# Fitting a nanobody to a gp53-like domain

## The starting design

The starting design is a nanobody modelled against a gp53-like domain-containing protein from Pseudomonas fluorescens. All structures and binding effects described here are computed, and none is measured.

Target sequence: MAANGWRLDKATGLLEQWGSGFCGAESTSAAIDFPTPFAEVYNCFGNKVTPNNQDNDGNASGALAISATQYQLFNDSFTFGATIHWRALGKAPGY

Starting nanobody: QVQLQESGGGLVQAGGSLRLSCTTSGLTSSIRRESWFRQAPGEEREFVGAIATDSGYTDYADSVKGRFTISRDNAKNTFYLQMNSLKTEDTAVYYCAAKVLRLTPPFSYEDYWGQGTQVTVSS

The predicted pose of the binder on its target:
Amino acid sequence: MAANGWRLDKATGLLEQWGSGFCGAESTSAAIDFPTPFAEVYNCFGNKVTPNNQDNDGNASGALAISATQYQLFNDSFTFGATIHWRALGKAPGY
Amino acid sequence: QVQLQESGGGLVQAGGSLRLSCTTSGLTSSIRRESWFRQAPGEEREFVGAIATDSGYTDYADSVKGRFTISRDNAKNTFYLQMNSLKTEDTAVYYCAAKVLRLTPPFSYEDYWGQGTQVTVSS
């Protein structure tokens, strides 16, 4: 689907991936598969969509790679779940 | 691991004030939320209030709003519950708690609890 995707630079094996997902208040998501596997993840990060007046508790949220194939979202908000937009960079398999 | 220890409980007359302290130790940089709960005899443990460690944002149960205040002293690894205008229904064992984000995959939130301190409000 259009919200999640990836792009491979075939000359170098650099793999860029992106997506979004919901993460409940004071929660982590289940482990989620990257759209395609990395051989090695270099960076994974995310940020929440913060509607005005609905997420005033000032908190950390994001995405963390837990392996070359999966990530988790996290959200410190006391009260509100949030959509997290994430990106990851790494090495594709076979390079 | 995080350890928590409450202090400051005791006997107080209705209308009075009392300040509870909770000292945290161990891996305190992992704490995301510091909270107070209470439990009266024969009742379930009830949320009282919480403070986010990164922002200082606070949230309170409706029954204590306007009377209780949570604050934090980062230099002492201590957070407080200031209880004003106490009522006999505030009588309970008060517990401090910390919610920790474990950063070793798979990531999860974990709760740690103090031992509790008795607050008794007499009429």

Residues are numbered sequentially along each chain, not by an antibody scheme.

All three of the nanobody's binding loops touch the target. In CDR1, R32 and R33 form salt bridges with target D76 and E26. CDR2 surrounds target F78 with A50, A52 and D59, while its S55 and Y57 meet the target loop from N56 to G58. CDR3 lies along the target's strands, where binder K99 touches E26, L101 touches F74 and P105 touches I66. Binder F107 rests on target L64, I66 and Q72, and binder Y109 reaches from target T28 to D76.

Each candidate carries one or two replacements and is compared with the working design, the best found up to that point.

## The aromatic side chains and their neighbours

The R33F/F107I variant is dropped, as it is predicted to bind the target worse. It has no reliable pose, so its new contacts cannot be read. Phenylalanine at 33 cannot keep the salt bridge with target E26, and isoleucine puts a branch close to a backbone that hydrogen-bonds to target T28 and Q72. Either replacement could be responsible.

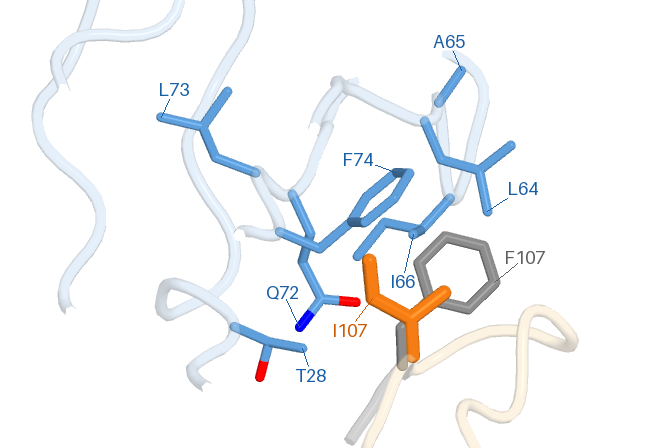
F107I near target T28, L64, I66 and Q72, with the old side chain in gray, the new one in orange and target residues in blue. Each close-up shows one of several predicted models, with close polar atoms joined by dashes; the description keeps to bonds found in a majority of the models.

Predicted affinity for the A50I/Y57K variant goes down, and its placement is uncertain. Isoleucine may crowd target F78, which the small alanine touches. Lysine might seem suited to target D57, but it gives up the flat ring that lies against target N56 and D57. The two effects cannot be separated.

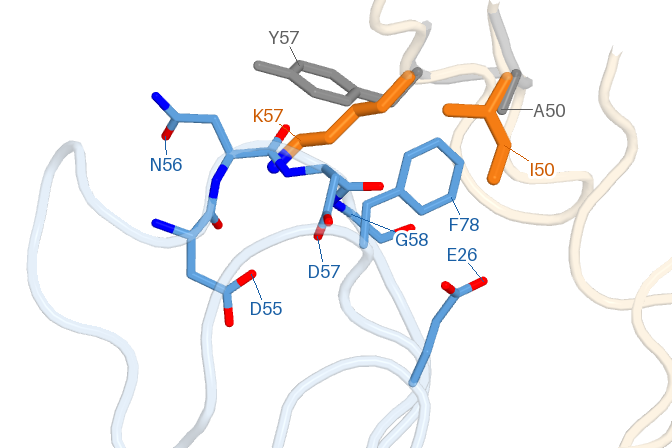
Y57K and A50I near target N56, D57 and F78, with the variant laid onto the earlier design's pose.

What Y109L does to predicted binding is weaken it. The tyrosine packs against target E26, S27, T28 and D76, and hydrogen-bonds to D76 and to the backbone of N75 and D76. Leucine is shorter and has no hydroxyl. No dependable pose emerges, but this lone replacement suggests that a greasy side chain is not enough here.

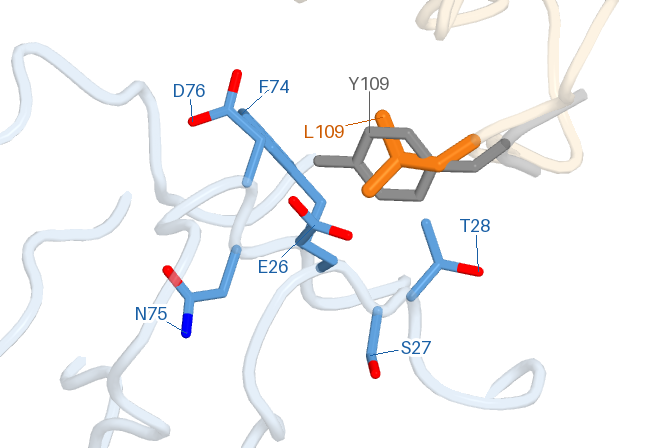
Y109L beside target E26, S27, T28, N75 and D76.

## Around target E26, F78 and F74

The R33K variant is a keeper, predicted to bind the target better, and it becomes the working design. Like arginine, lysine forms the salt bridge with target E26 and packs on F78. Nearby, binder S55 gains a hydrogen bond to target N59. The slimmer side chain may let CDR2 settle more closely while preserving the charge pair.

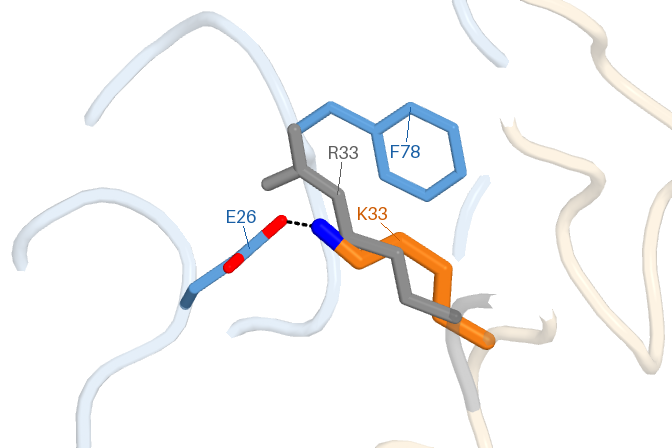
R33K beside target E26 and F78.

Predicted affinity for the A50V/L101F variant stays about the same, so the working design is unchanged. Valine still touches target F78. Phenylalanine at 101 extends from target F74 to T28 and L64, and binder Y109 picks up target N75. However, binder S55 loses its contacts with target D57 and G58, and binder D59 leaves target F78. The gains in CDR3 may be offset by the losses in CDR2.

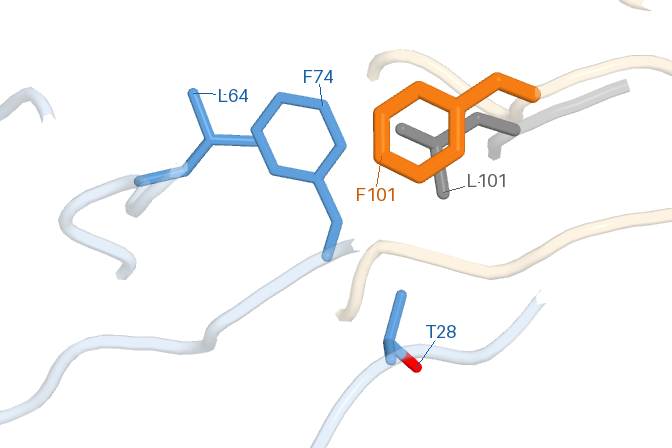
L101F beside target T28, L64 and F74.

## The target loops and the CDR3 prolines

D54E/P105V weakens predicted binding greatly and leaves no trustworthy pose. Binder D54 sits near the like charge of target D76, and glutamate keeps that charge on a longer arm. Valine could in principle cover target I66 as proline does, but it lacks the ring that restrains the backbone. Repulsion, a looser CDR3 or both may be at work.

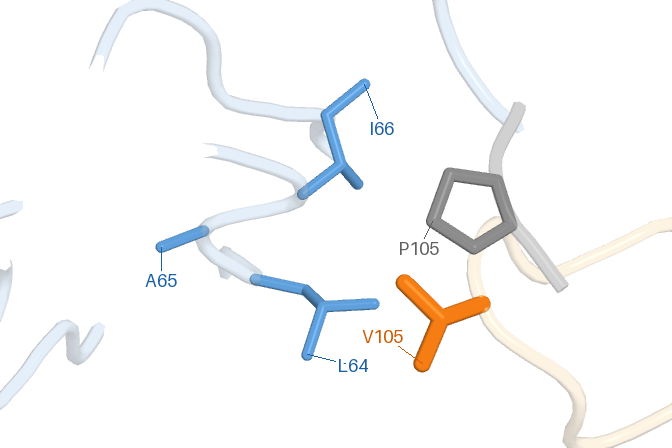
P105V near target L64, A65 and I66.

The S55D/P105K variant is dropped, with far worse predicted binding. Binder S55 hydrogen-bonds to target N59 and the backbone of D57, and aspartate would bring a negative charge to this already acidic loop. Lysine at 105 would put a charge next to hydrophobic target I66. Both are plausible penalties, though the pose is too uncertain to confirm either.

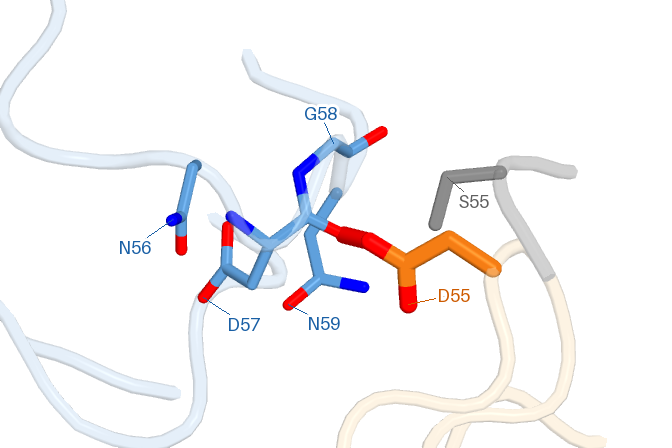
S55D beside target N56, D57, G58 and N59.

Predicted affinity for the R32H/S55L variant falls sharply, and the complex cannot be modelled with confidence. Histidine is shorter than arginine and usually neutral, making it a poor substitute in the salt bridge with target D76. Leucine removes the serine hydroxyl and adds bulk beside target G58. Polar contacts are at risk in two places, so neither replacement takes the blame alone.

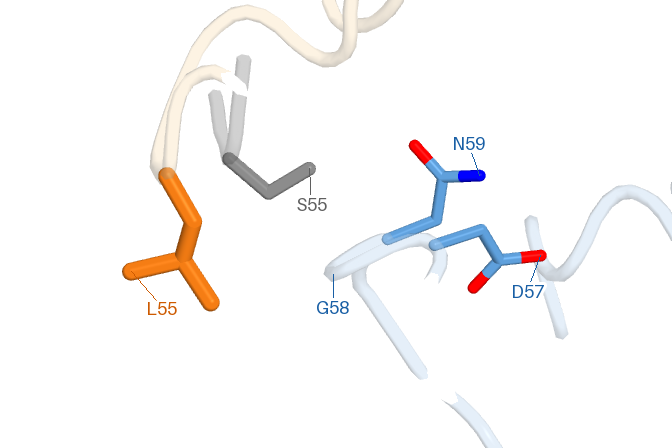
S55L beside target D57, G58 and N59.

The expected effect of P106T/Y109L is much weaker binding, again without a settled pose. Binder P106 only grazes target Q72, whereas Y109 ties together the surface from target E26 to D76. Since Y109L is unfavorable by itself, it probably accounts for at least part of the loss. The share due to threonine is unknown.

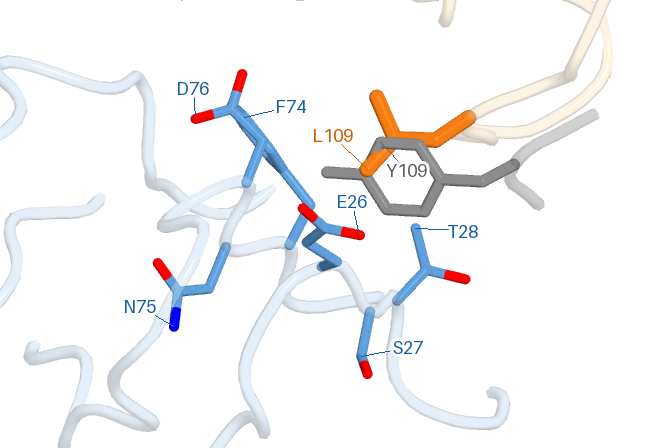
Y109L among target E26, T28, F74, N75 and D76.

## The strands around target Q72 and I66

The F107L variant is kept as the new working design, since it is predicted to bind better. The backbone hydrogen bonds to target T28 and Q72 survive, as does packing on L64 and Q72. The side chain gives up target I66 and now touches T28 and F74. Leucine apparently fits this patch better than the flat ring. It also branches farther from the backbone than isoleucine, although the earlier F107I came with a second replacement and offers no clean comparison.

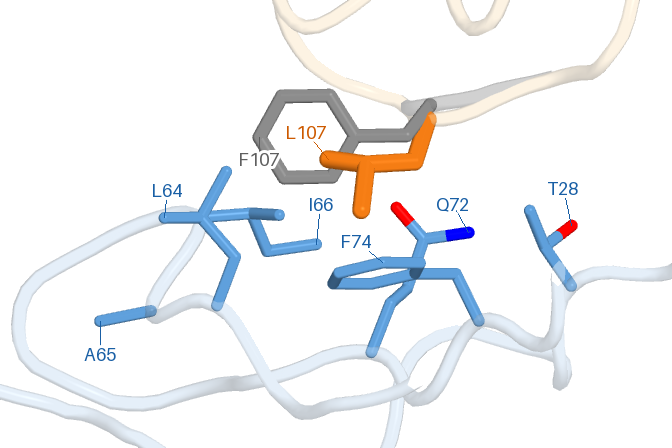
F107L among target T28, L64, I66, Q72 and F74.

Predicted affinity for the D54S/P106L variant goes up, and both replacements are carried forward. Serine makes no steady target contact, but it removes the negative charge near target D76. Leucine packs against target Q72, which proline hardly reached. Binder L103 also takes over from P105 in covering target I66. Relief of repulsion and improved packing are both reasonable explanations, and this candidate does not distinguish them.

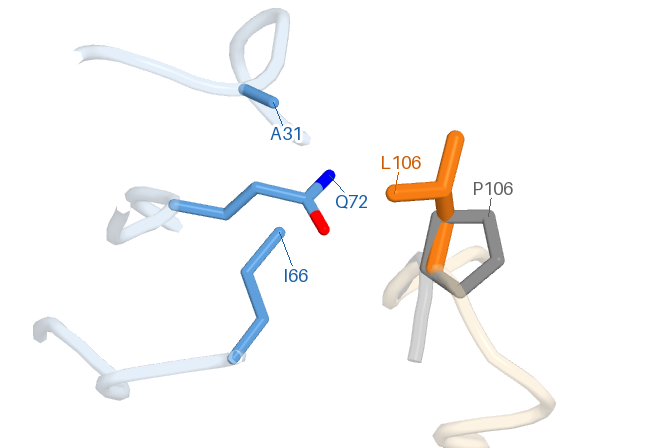
P106L near target A31, I66 and Q72.

## Between target F78 and N59

What K33R does to modelled binding is weaken it, so lysine stays. The restored arginine makes the same kinds of contact with target E26 and F78, but the hydrogen bond from binder S55 to target N59 disappears. This mirrors R33K and supports the inference that position 33 influences how neighbouring CDR2 sits.

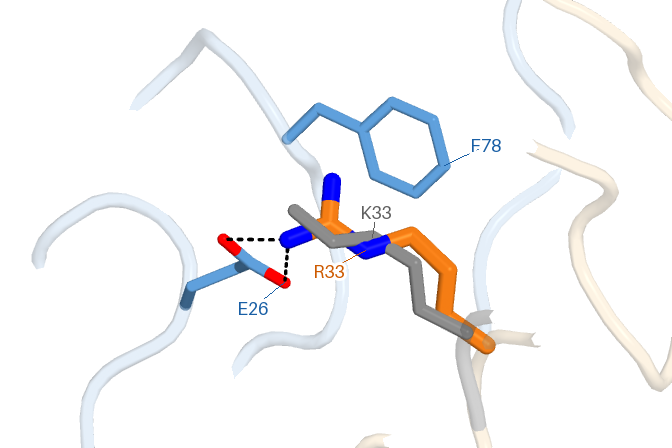
K33R beside target E26 and F78.

The A52V variant is set aside, as it is expected to bind worse. Valine keeps the contact with target F78 and adds one with N59, yet binder S55 loses its hydrogen bonds to target N59 and the backbone of D57. The extra bulk seems to disturb the fit against the target loop, costing more than the added packing returns.

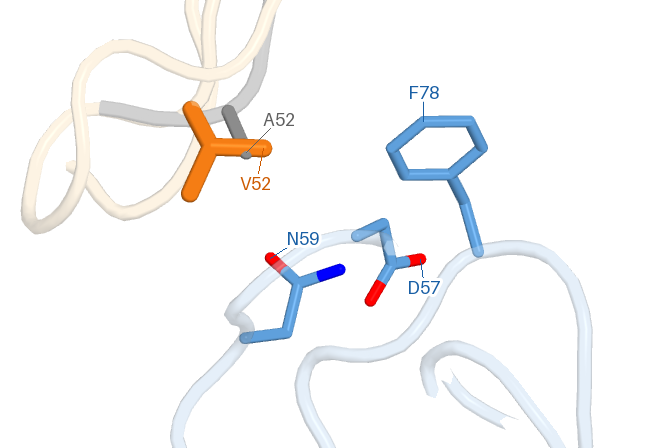
A52V beside target D57, N59 and F78.

## Around target T28 and F78

Predicted affinity for the Y109G variant drops steeply, and no convincing pose is found. Glycine removes the ring that covers target E26, S27 and T28, along with the hydroxyl available to N75 and D76. It also makes the backbone more flexible. Together with Y109L, this suggests that the site needs both the reach and the polar tip of tyrosine.

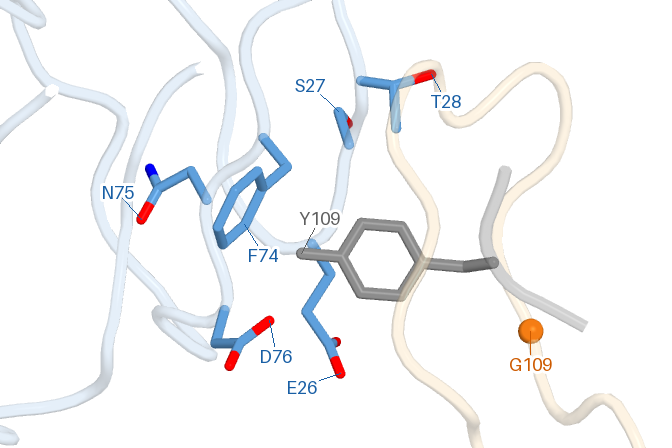
Y109G near target E26, T28, N75 and D76, with the variant laid onto the earlier design's pose.

L107H makes predicted binding far weaker and leaves the pose in doubt. Leucine sits among target T28, L64, Q72 and F74. Both it and the original phenylalanine are nonpolar, whereas histidine carries ring nitrogens that need hydrogen-bond partners. Burying them against L64 and F74 is probably costly.

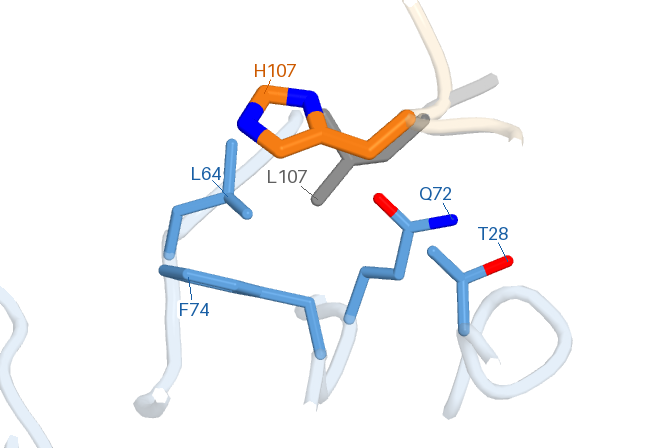
L107H among target T28, L64, Q72 and F74.

The I51V/S108A variant is a keeper, predicted to bind the target better. Before and after replacement, position 51 only brushes target F78 and position 108 only brushes target T28. Elsewhere, binder S54 gains a hydrogen bond to the backbone of target A60. The direct contacts do not explain the gain, which may come from a small adjustment of the loops.

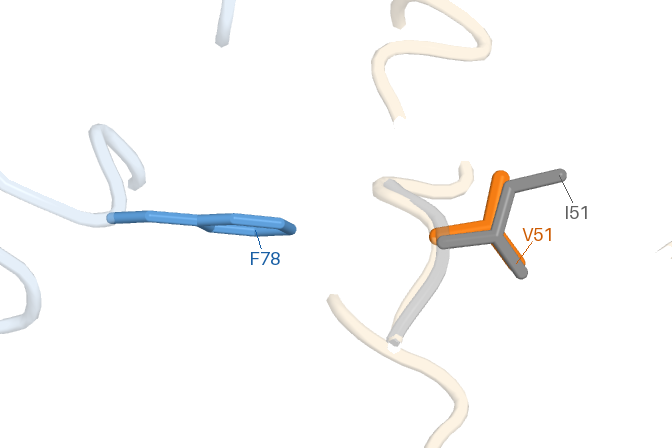
I51V near target F78.

## The assembled interface

This last candidate is the best overall, carrying R33K, I51V, D54S, P106L, F107L and S108A. It is predicted to bind far better than the starting design, and its interface is modelled with confidence.

Final nanobody: QVQLQESGGGLVQAGGSLRLSCTTSGLTSSIRKESWFRQAPGEEREFVGAVATSSGYTDYADSVKGRFTISRDNAKNTFYLQMNSLKTEDTAVYYCAAKVLRLTPLLAYEDYWGQGTQVTVSS

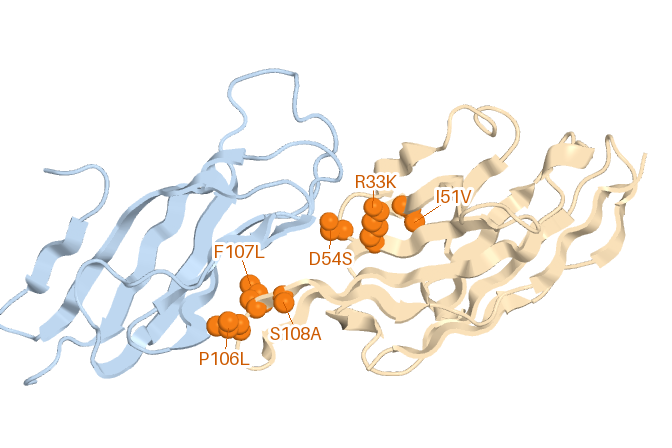
The whole final complex, with the target in pale blue, the binder in pale orange and side chains that differ from the start as orange spheres.

## What this target wants from a binder

Along the target's strands, the predictions favor tyrosine at binder position 109, where it packs on target E26, S27 and T28 and hydrogen-bonds to N75 and D76. They favor leucine at 107, against target L64 and F74, with its backbone bonded to T28 and Q72. Leucines at 101, 103 and 106 complete this surface by covering target F74, I66 and Q72.

Opposite the target's acidic residues, the preferred design has positive charge: arginine at 32 for D76, and lysine rather than arginine at 33 for E26. In CDR2, it keeps side chains small near the target loops. Alanines at 50 and 52 meet target F78, alongside binder Y57 and D59, while serines at 54 and 55 hydrogen-bond to the target loop from D57 to A60.

The clearest things to avoid, according to the predictions, are leucine or glycine at 109, a polar ring at 107 and added bulk at 52. Acidic residues at 54 or 55, and replacements of R32 or P105, also look unpromising, though that evidence comes only from paired changes.